Nanobody designs against a bacterial GTPase

The target is a bacterial GTPase, possibly just one domain of it: MSLRESLKTIIQSVDGSLAAIIMAYDGIPIDEVTVEQSEFDMQLLSVEYATVLKEIKRAVDVIKMGDLEEVSISTSRTCVVVRILNDDLFTALIMSRDGNIGKGRYLLKLKSFEMLRELS

The starting nanobody, numbered sequentially along its chain, is: QVQLQESGGGLVQAGGSLRLSCAVSGSSFRILNSDWYRQAPGKQRELVASLLLGGNTKYADSVKGRFTITRDNAKNTVYLQMNSLKPEDTAVYYCHAIVIFLDEGNRVKYYWGQGTQVTVSS

Predicted structure:
């Protein structure tokens, strides 16, 4: 299954999904699928959150209590779940606030193994 | 180690066309993302076009409909076809790539070319 097909599957399976993105920590997308008619600036959101994620990863590495695996960021309007793929890449699922975050977290974890293998 | 080498820049009259090439060389790598940036004198470097791994493209509003990014995977070469050129397109154009190294534990690295000058005269 291609990376794009994995992203499409996540979007189609998780209610409230707005975008699914594979990204480098610079905020540069590797691949993405977005829902049409989104009123949010997904590129700006991705860049700003990648900056925050980089700092979280640095702190986790310094603390030495295991590797960062997952981050979620919820606002009054959106919820973003981030799943780490490796030291350089992560996957983000952006949802409306009332999206099914639990299913999103589960499916991102499941699909992350497939996506990392596709990159090999 | 990956190296990016741009070519195809030069002087062209307004309304003309140029095709930039960016040859990506090295061993045991795959290109994940390919971009063209540009920088005009006194301005910040800006994204012009991006080609994602799955084939999606993104363009700056100022070049939509005039520029096309493509990639020849067999040659590991990224192209920017620039049509209907305007004096405002005058800049140094930079190739940028994100690659993954298949024999180094799937490490991801970023590379810039040295840039190629495009000058559009009126």
């Amino acid at each position: 299954m291609s990376l794009r097909e994995s992203l499409k599957t996540i979007i189609q399976s998780v209610d409230g999904s707005l975008a699914a993105i594979i990204m480098a920590y610079d905020g540069i997308p590797i691949d993405e699928v977005t829902v049409e008619q989104s009123e949010f600036d997904m590129q700006l959101l991705s860049v700003e959150y990648a900056t925050v994620l980089k700092e979280i990863k640095r702190a986790v590495d310094v603390i030495k209590m295991g590797d960062l695996e997952e981050v979620s960021i919820s606002t009054s309007r959106t919820c973003v779940v981030v799943r780490i793929l490796n030291d350089d890449l992560f996957t983000a699922l952006i949802m409306s606030r009332d999206g099914n975050i639990g299913k999103g977290r589960y499916l991102l974890k499941l699909k992350s193994f497939e996506m990392l293998r596709e990159l090999s | 180690q990956v190296q990016l080498q741009e070519s195809g820049g030069g002087l062209v009259q307004a309304g003309g066309s140029l095709r930039l090439s960016c040859a990506v060389s090295g061993s045991s790598f795959r290109i994940l993302n390919s971009d063209w940036y540009r920088q005009a004198p006194g301005k910040q470097r800006e994204l012009v076009a991006s080609l994602l791994l799955g084939g999606n493209t993104k363009y700056a509003d100022s070049v939509k409909g005039r520029f096309t990014i493509t990639r020849d995977n067999a040659k590991n070469t990224v192209y920017l076809q620039m049509n209907s050129l305007k004096p405002e397109d005058t800049a140094v154009y930079y190739c940028h790539a994100i690659v993954i190294f298949l024999d180094e534990g799937n490490r991801v690295k970023y590379y810039w070319g040295q840039g190629t000058q495009v000058t559009v005269s009126s």

All structures and binding effects described here are computed predictions rather than measurements.

1. Leu53Phe edits CDR2 of the starting nanobody, which has no reliable pose from which to read the leucine's contacts. The edit is predicted to boost binding, and this design becomes the current lead. Phe53 rests against the target's Leu3, Ile30 and Leu119 and forms a main-chain hydrogen bond with Ile30. The ring probably anchors the loop by spanning hydrophobic side chains from two helices and a strand.

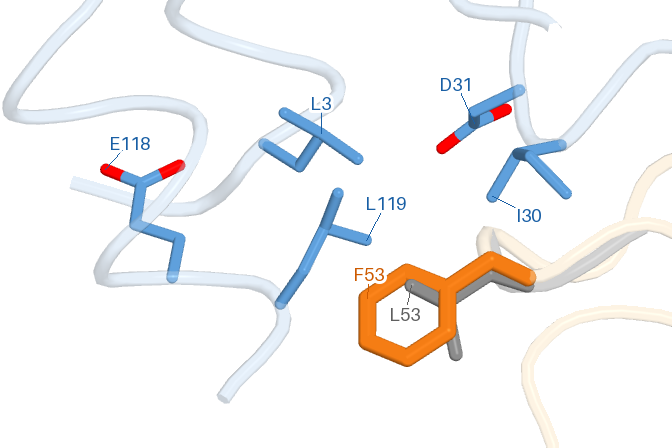
Leu53Phe beside the target's Leu3, Ile30 and Leu119, with the old side chain gray, the new one orange and target residues blue. The close-ups each come from a single predicted structure, whose polar contacts are dashed; only those that persist from model to model count as bonds in the text.

2. Asn33Arg/Ile100Met changes a CDR1 asparagine that hydrogen-bonds to the target's Pro29 backbone and a CDR3 isoleucine that only grazes its Leu119 and Ser120. By the model, this design is much more likely to bind, and both edits carry forward. Arg33 keeps the hydrogen bond and also lies against the target's Ile28, while Met100 settles onto Leu119 and Ser120. Both longer, flexible side chains seem to reach surface their predecessors missed, though their contributions cannot be separated.

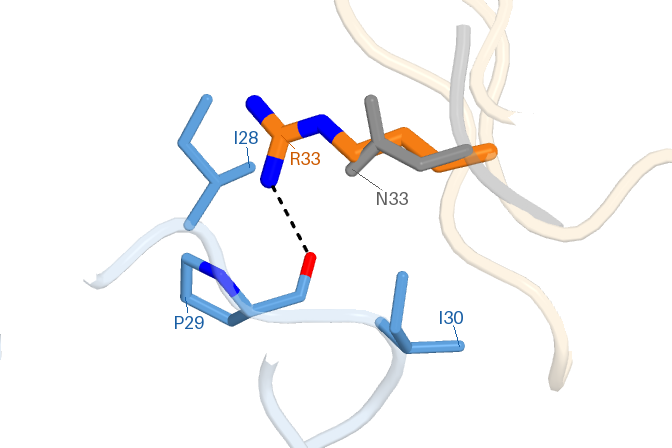
Asn33Arg with the target's Ile28, Pro29 and Ile30.

3. Gly54Ser/Asn106Leu replaces a CDR2 glycine whose backbone bonds to the target's Asp31 and a CDR3 asparagine that skims its Asn86, Asp88 and Ser120. The pair is predicted to boost binding and joins the current lead. Ser54 retains the backbone bond, adds a second hydrogen bond to Asp31 and contacts the target's Arg4. Leu106 packs against Leu116 and Ser120, with its backbone bonded to Asn86. A hydroxyl suits a carboxylate and a leucine suits a hydrophobic helix face, so either edit could be responsible.

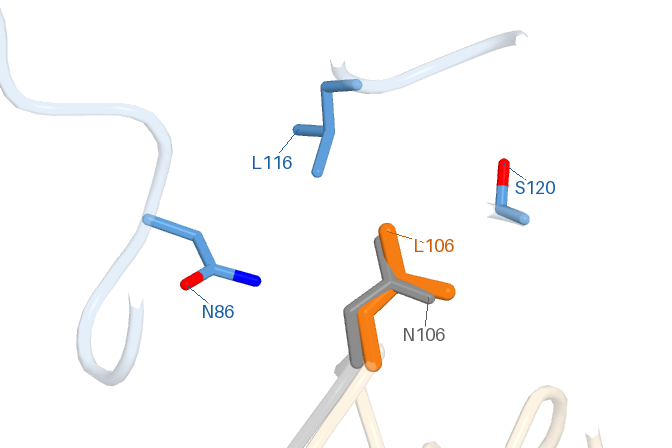
Asn106Leu with the target's Asn86, Leu116 and Ser120.

4. Leu106Ile substitutes an isomer for the leucine that contacts the target's Asn86, Leu116 and Ser120. The edit is predicted to diminish binding sharply and is dropped. Ile106 merely brushes Asn86 and Asp88, without the backbone bond or the packing, and the binder's Leu32 and Met100 each lose a contact too. Hydrophobicity is evidently not enough here: branching next to the backbone probably disturbs how the loop sits.

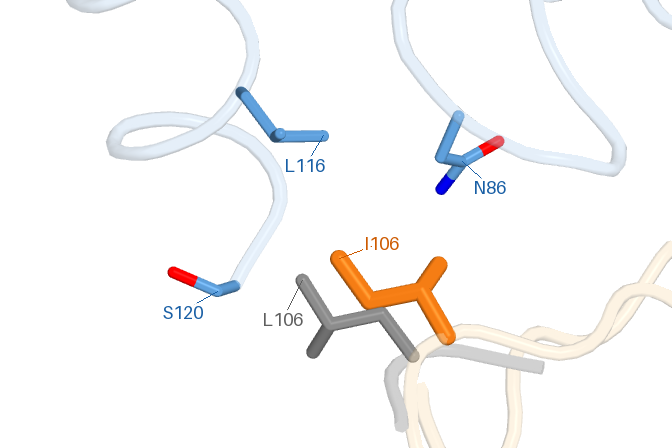
Leu106Ile with the target's Asn86, Leu116 and Ser120.

5. Arg30Thr/Leu102Pro alters two neighbors of the target's Ser120: the CDR1 arginine bonds to its backbone, and the CDR3 leucine leans on it. The model rates this design less likely to bind, so the current lead stands. Thr30 only grazes the target's Leu119, Pro102 makes no lasting contact, and the binder's Leu32, Leu106 and Tyr110 lose some packing. Proline may be bending CDR3 unfavorably, but this design alone cannot apportion the loss.

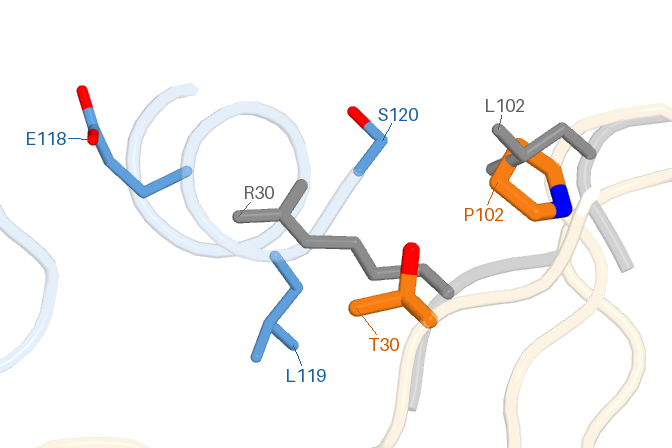
Arg30Thr/Leu102Pro near the target's Glu118, Leu119 and Ser120.

6. Ser54Val/Leu102Phe changes the serine against the target's Arg4 and Asp31 and the leucine against its Ser120. Predicted binding is greatly diminished, and neither edit is kept. No dependable pose emerges, so contacts cannot explain the result. Valine lacks a hydroxyl for Asp31 and phenylalanine needs more room than leucine, and either could matter.

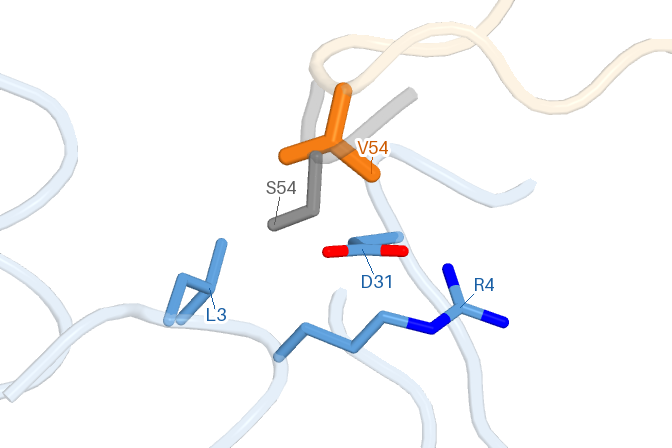
Ser54Val with the target's Leu3, Arg4 and Asp31.

7. Arg33Trp/Ser54Tyr puts aromatic rings in place of the arginine on the target's Ile28 and Pro29 and the serine on its Arg4 and Asp31. This design is far less likely to bind, by the model, and is set aside. Again the nanobody has no convincing placement. The rings may be too bulky or rigid to preserve the original hydrogen bonds.

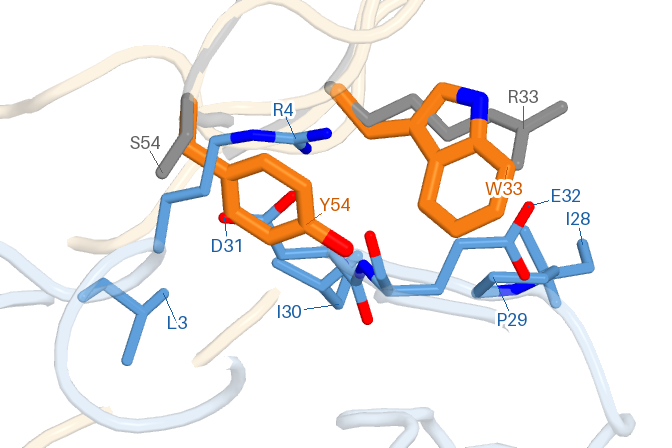
Ser54Tyr and Arg33Trp laid onto the earlier design's pose, with the target's Leu3, Arg4 and Ile28 through Glu32.

8. Arg33Lys/Val108Ile makes conservative swaps at that same arginine and at a CDR3 valine, which packs against the target's Asp88 and Leu89 and bonds to Asp88 through its backbone. Together they are predicted to diminish binding greatly, leaving the current lead unchanged. Ile108 reproduces the valine's contacts, whereas Lys33 stays on Ile28 but loses the bond to Pro29. Asparagine and arginine both made that bond, so its loss is a plausible cause, although the larger Ile108 may contribute.

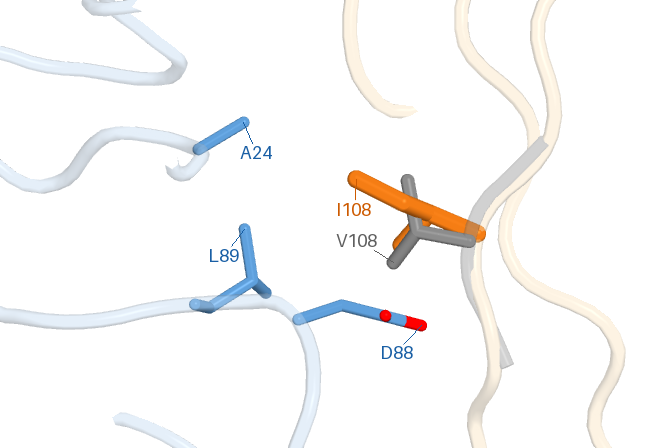
Val108Ile with the target's Ala24, Asp88 and Leu89.

9. Arg30Thr/Phe101Leu changes the arginine bonded to the target's Ser120 backbone and a CDR3 phenylalanine with no persistent target contact. The combination is predicted to boost binding and becomes the current lead. Thr30 just brushes Leu119 and Ser120, Leu101 stays off the target, and the binder's Leu106 loses its contact with Ser120, so the contacts do not account for the gain. The arginine's bond appears dispensable, which makes Leu102Pro the likelier liability in design 5.

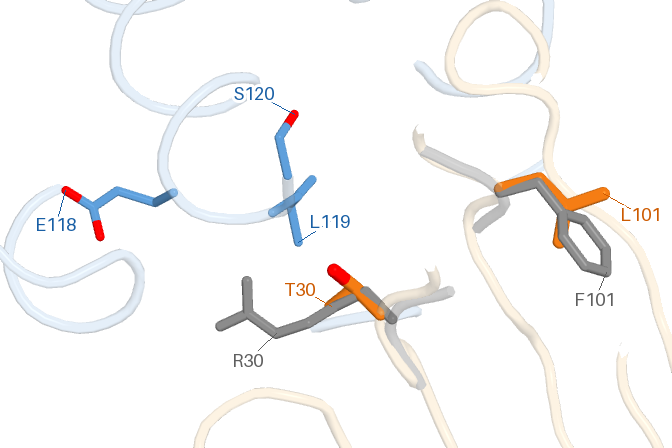
Arg30Thr/Phe101Leu near the target's Glu118, Leu119 and Ser120.

10. Phe53Leu/Arg107Lys edits the ring now touching the target's Leu3, Ile30, Asp31, Glu118 and Leu119, along with a CDR3 arginine salt-bridged to its Asp87 and Asp88. The model makes this design much less likely to bind, and it is discarded. Leu53 holds on only to Ile30, Lys107 scarcely reaches Asp88, and the binder's Leu106 lets go of Asn86 and Leu116. The result agrees with design 1 on the ring's value, and lysine may also be less able than arginine to engage two carboxylates.

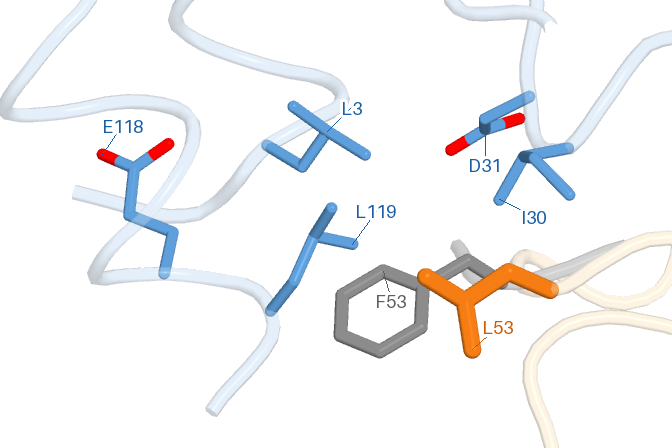
Phe53Leu with the target's Leu3, Ile30, Asp31, Glu118 and Leu119.

11. Leu32Phe/Leu106Asn replaces the CDR1 leucine against the target's Ile30 and Leu119 and the CDR3 leucine at its Asn86 and Leu116. A large drop in binding is predicted, and both edits are abandoned. The model finds no reliable pose. Since earlier designs docked with Asn106, crowding by Phe32 is a reasonable suspicion, perhaps compounded by lost packing against Leu116.

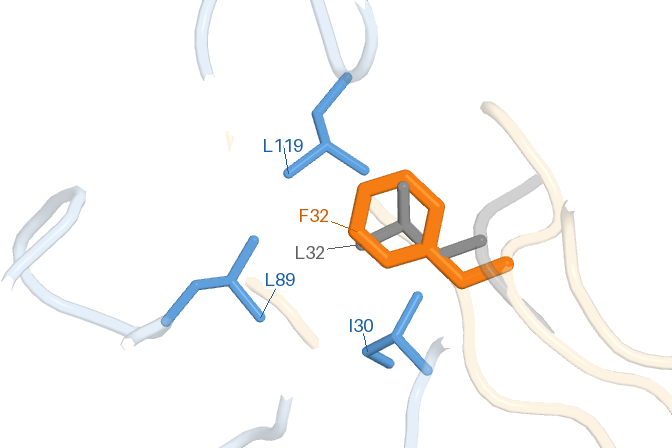
Leu32Phe with the target's Ile30, Leu89 and Leu119.

12. Ser34Thr adds a methyl group to a CDR1 residue that makes no regular contact with the target. Predicted binding is essentially unchanged, and the current lead keeps its serine. Thr34 also stays clear of the target, which probably explains the tolerance, although the binder's Phe53 loses touch with Glu118.

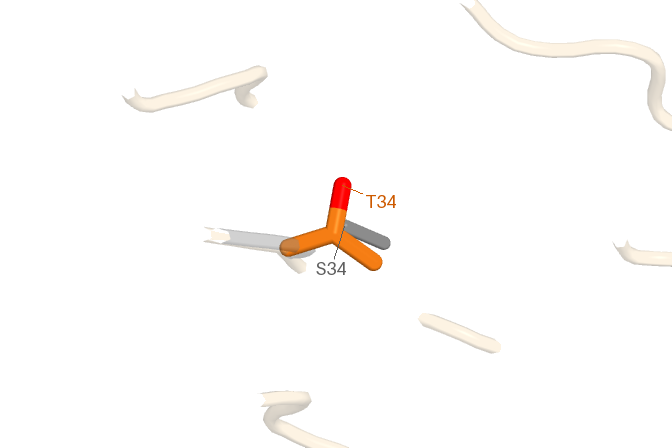
Ser34Thr, with no target residue close enough to draw.

13. Arg107Asn/Tyr110Phe changes the arginine paired with the target's Asp87 and Asp88 and a CDR3 tyrosine that hydrogen-bonds to its Asp26 and packs against Asp26 and Ile28. These edits are predicted to diminish binding and are not retained. Asn107 disengages, Phe110 shifts to the target's Ala24 and Asp88, and the binder's Arg33 trades its Pro29 bond for a salt bridge to Asp26 and a bond to the Ile28 backbone. That rearrangement apparently cannot make up for removing both a charge and a hydroxyl from beside these acidic loops.

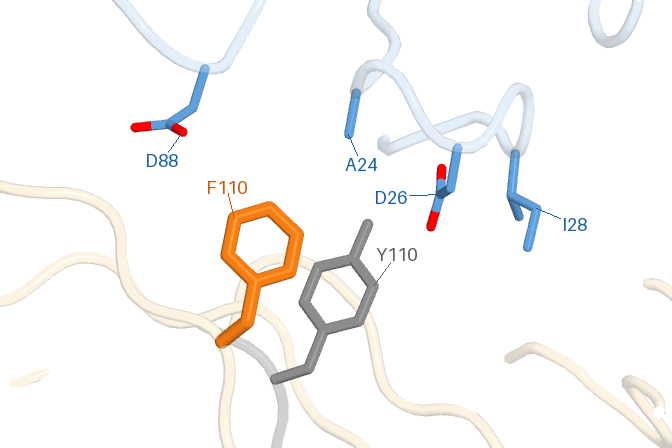
Tyr110Phe with the target's Ala24, Asp26, Ile28 and Asp88.

14. Leu52Phe enlarges a CDR2 residue lying along the target's Ile30, Asp31 and Glu32. By the model the design is less likely to bind, so leucine stays. Phe52 shifts toward the target's Pro29 and off Glu32, while the binder's Phe53 loses its packing on Ile30 and Asn56 its bond to the Glu32 backbone. The ring probably displaces its neighbors from the strand.

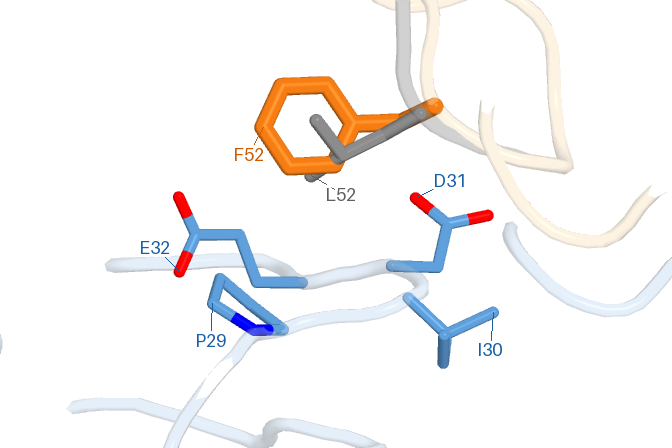
Leu52Phe with the target's Pro29, Ile30, Asp31 and Glu32.

15. Ser54Lys/Lys58Trp replaces the serine at the target's Arg4 and Asp31 and a CDR2 lysine salt-bridged to its Glu32. The edits are predicted to diminish binding severely, and the current lead is retained. Lys54 only skims the target's Leu3, Arg4 and Asp31, Trp58 grazes its Gln43, and the binder's Leu52 slips off Asp31 and Glu32. Losing both polar links to the strand probably loosens CDR2, and Arg4 may also repel the new lysine.

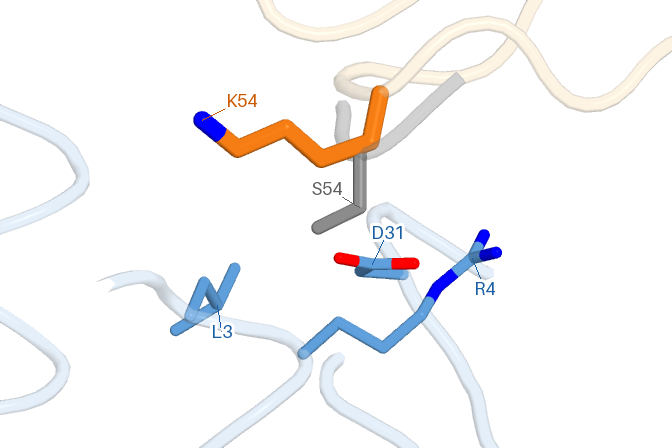
Ser54Lys with the target's Leu3, Arg4 and Asp31.

The best overall is design 9, which carries Arg30Thr/Asn33Arg/Leu53Phe/Gly54Ser/Ile100Met/Phe101Leu/Asn106Leu. It has a confidently modelled interface and is predicted to be far more likely to bind than the start.

Its sequence is: QVQLQESGGGLVQAGGSLRLSCAVSGSSFTILRSDWYRQAPGKQRELVASLLFSGNTKYADSVKGRFTITRDNAKNTVYLQMNSLKPEDTAVYYCHAIVMLLDEGLRVKYYWGQGTQVTVSS

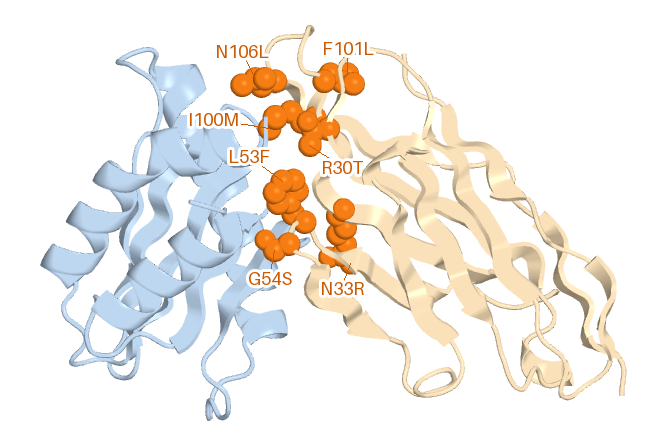
The final complex, with the target pale blue, the binder pale orange and side chains that differ from the start as orange spheres.

The predictions favor a binder that covers the target's hydrophobic patch of Leu3, Ile30, Leu116 and Leu119 with well-fitted side chains. In this nanobody that means an aromatic ring at 53, leucines at 32, 52 and 106, and Ile98 and Met100, with Leu102 against the target's Ser120 and Val108 against its Leu89. Around the patch they favor polar partners for acidic residues: the binder's small Ser54 for Asp31, Lys58 for Glu32, Arg107 for Asp87 and Asp88, and Tyr110 for Asp26. Hydrogen bonds to the target's backbone complete the fit, from Arg33 to Pro29, Phe53 to Ile30 and Asn56 to Glu32.

The clearest things to avoid are isoleucine at binder position 106 and phenylalanine at 52, each tested alone. Paired edits also argue, less decisively, against rings at 32 or 33, larger residues at 54, proline at 102, lysine in place of Arg33 or Arg107, and stripping the polar groups that face the target's acids. Binder positions 30, 34 and 101 appear more forgiving.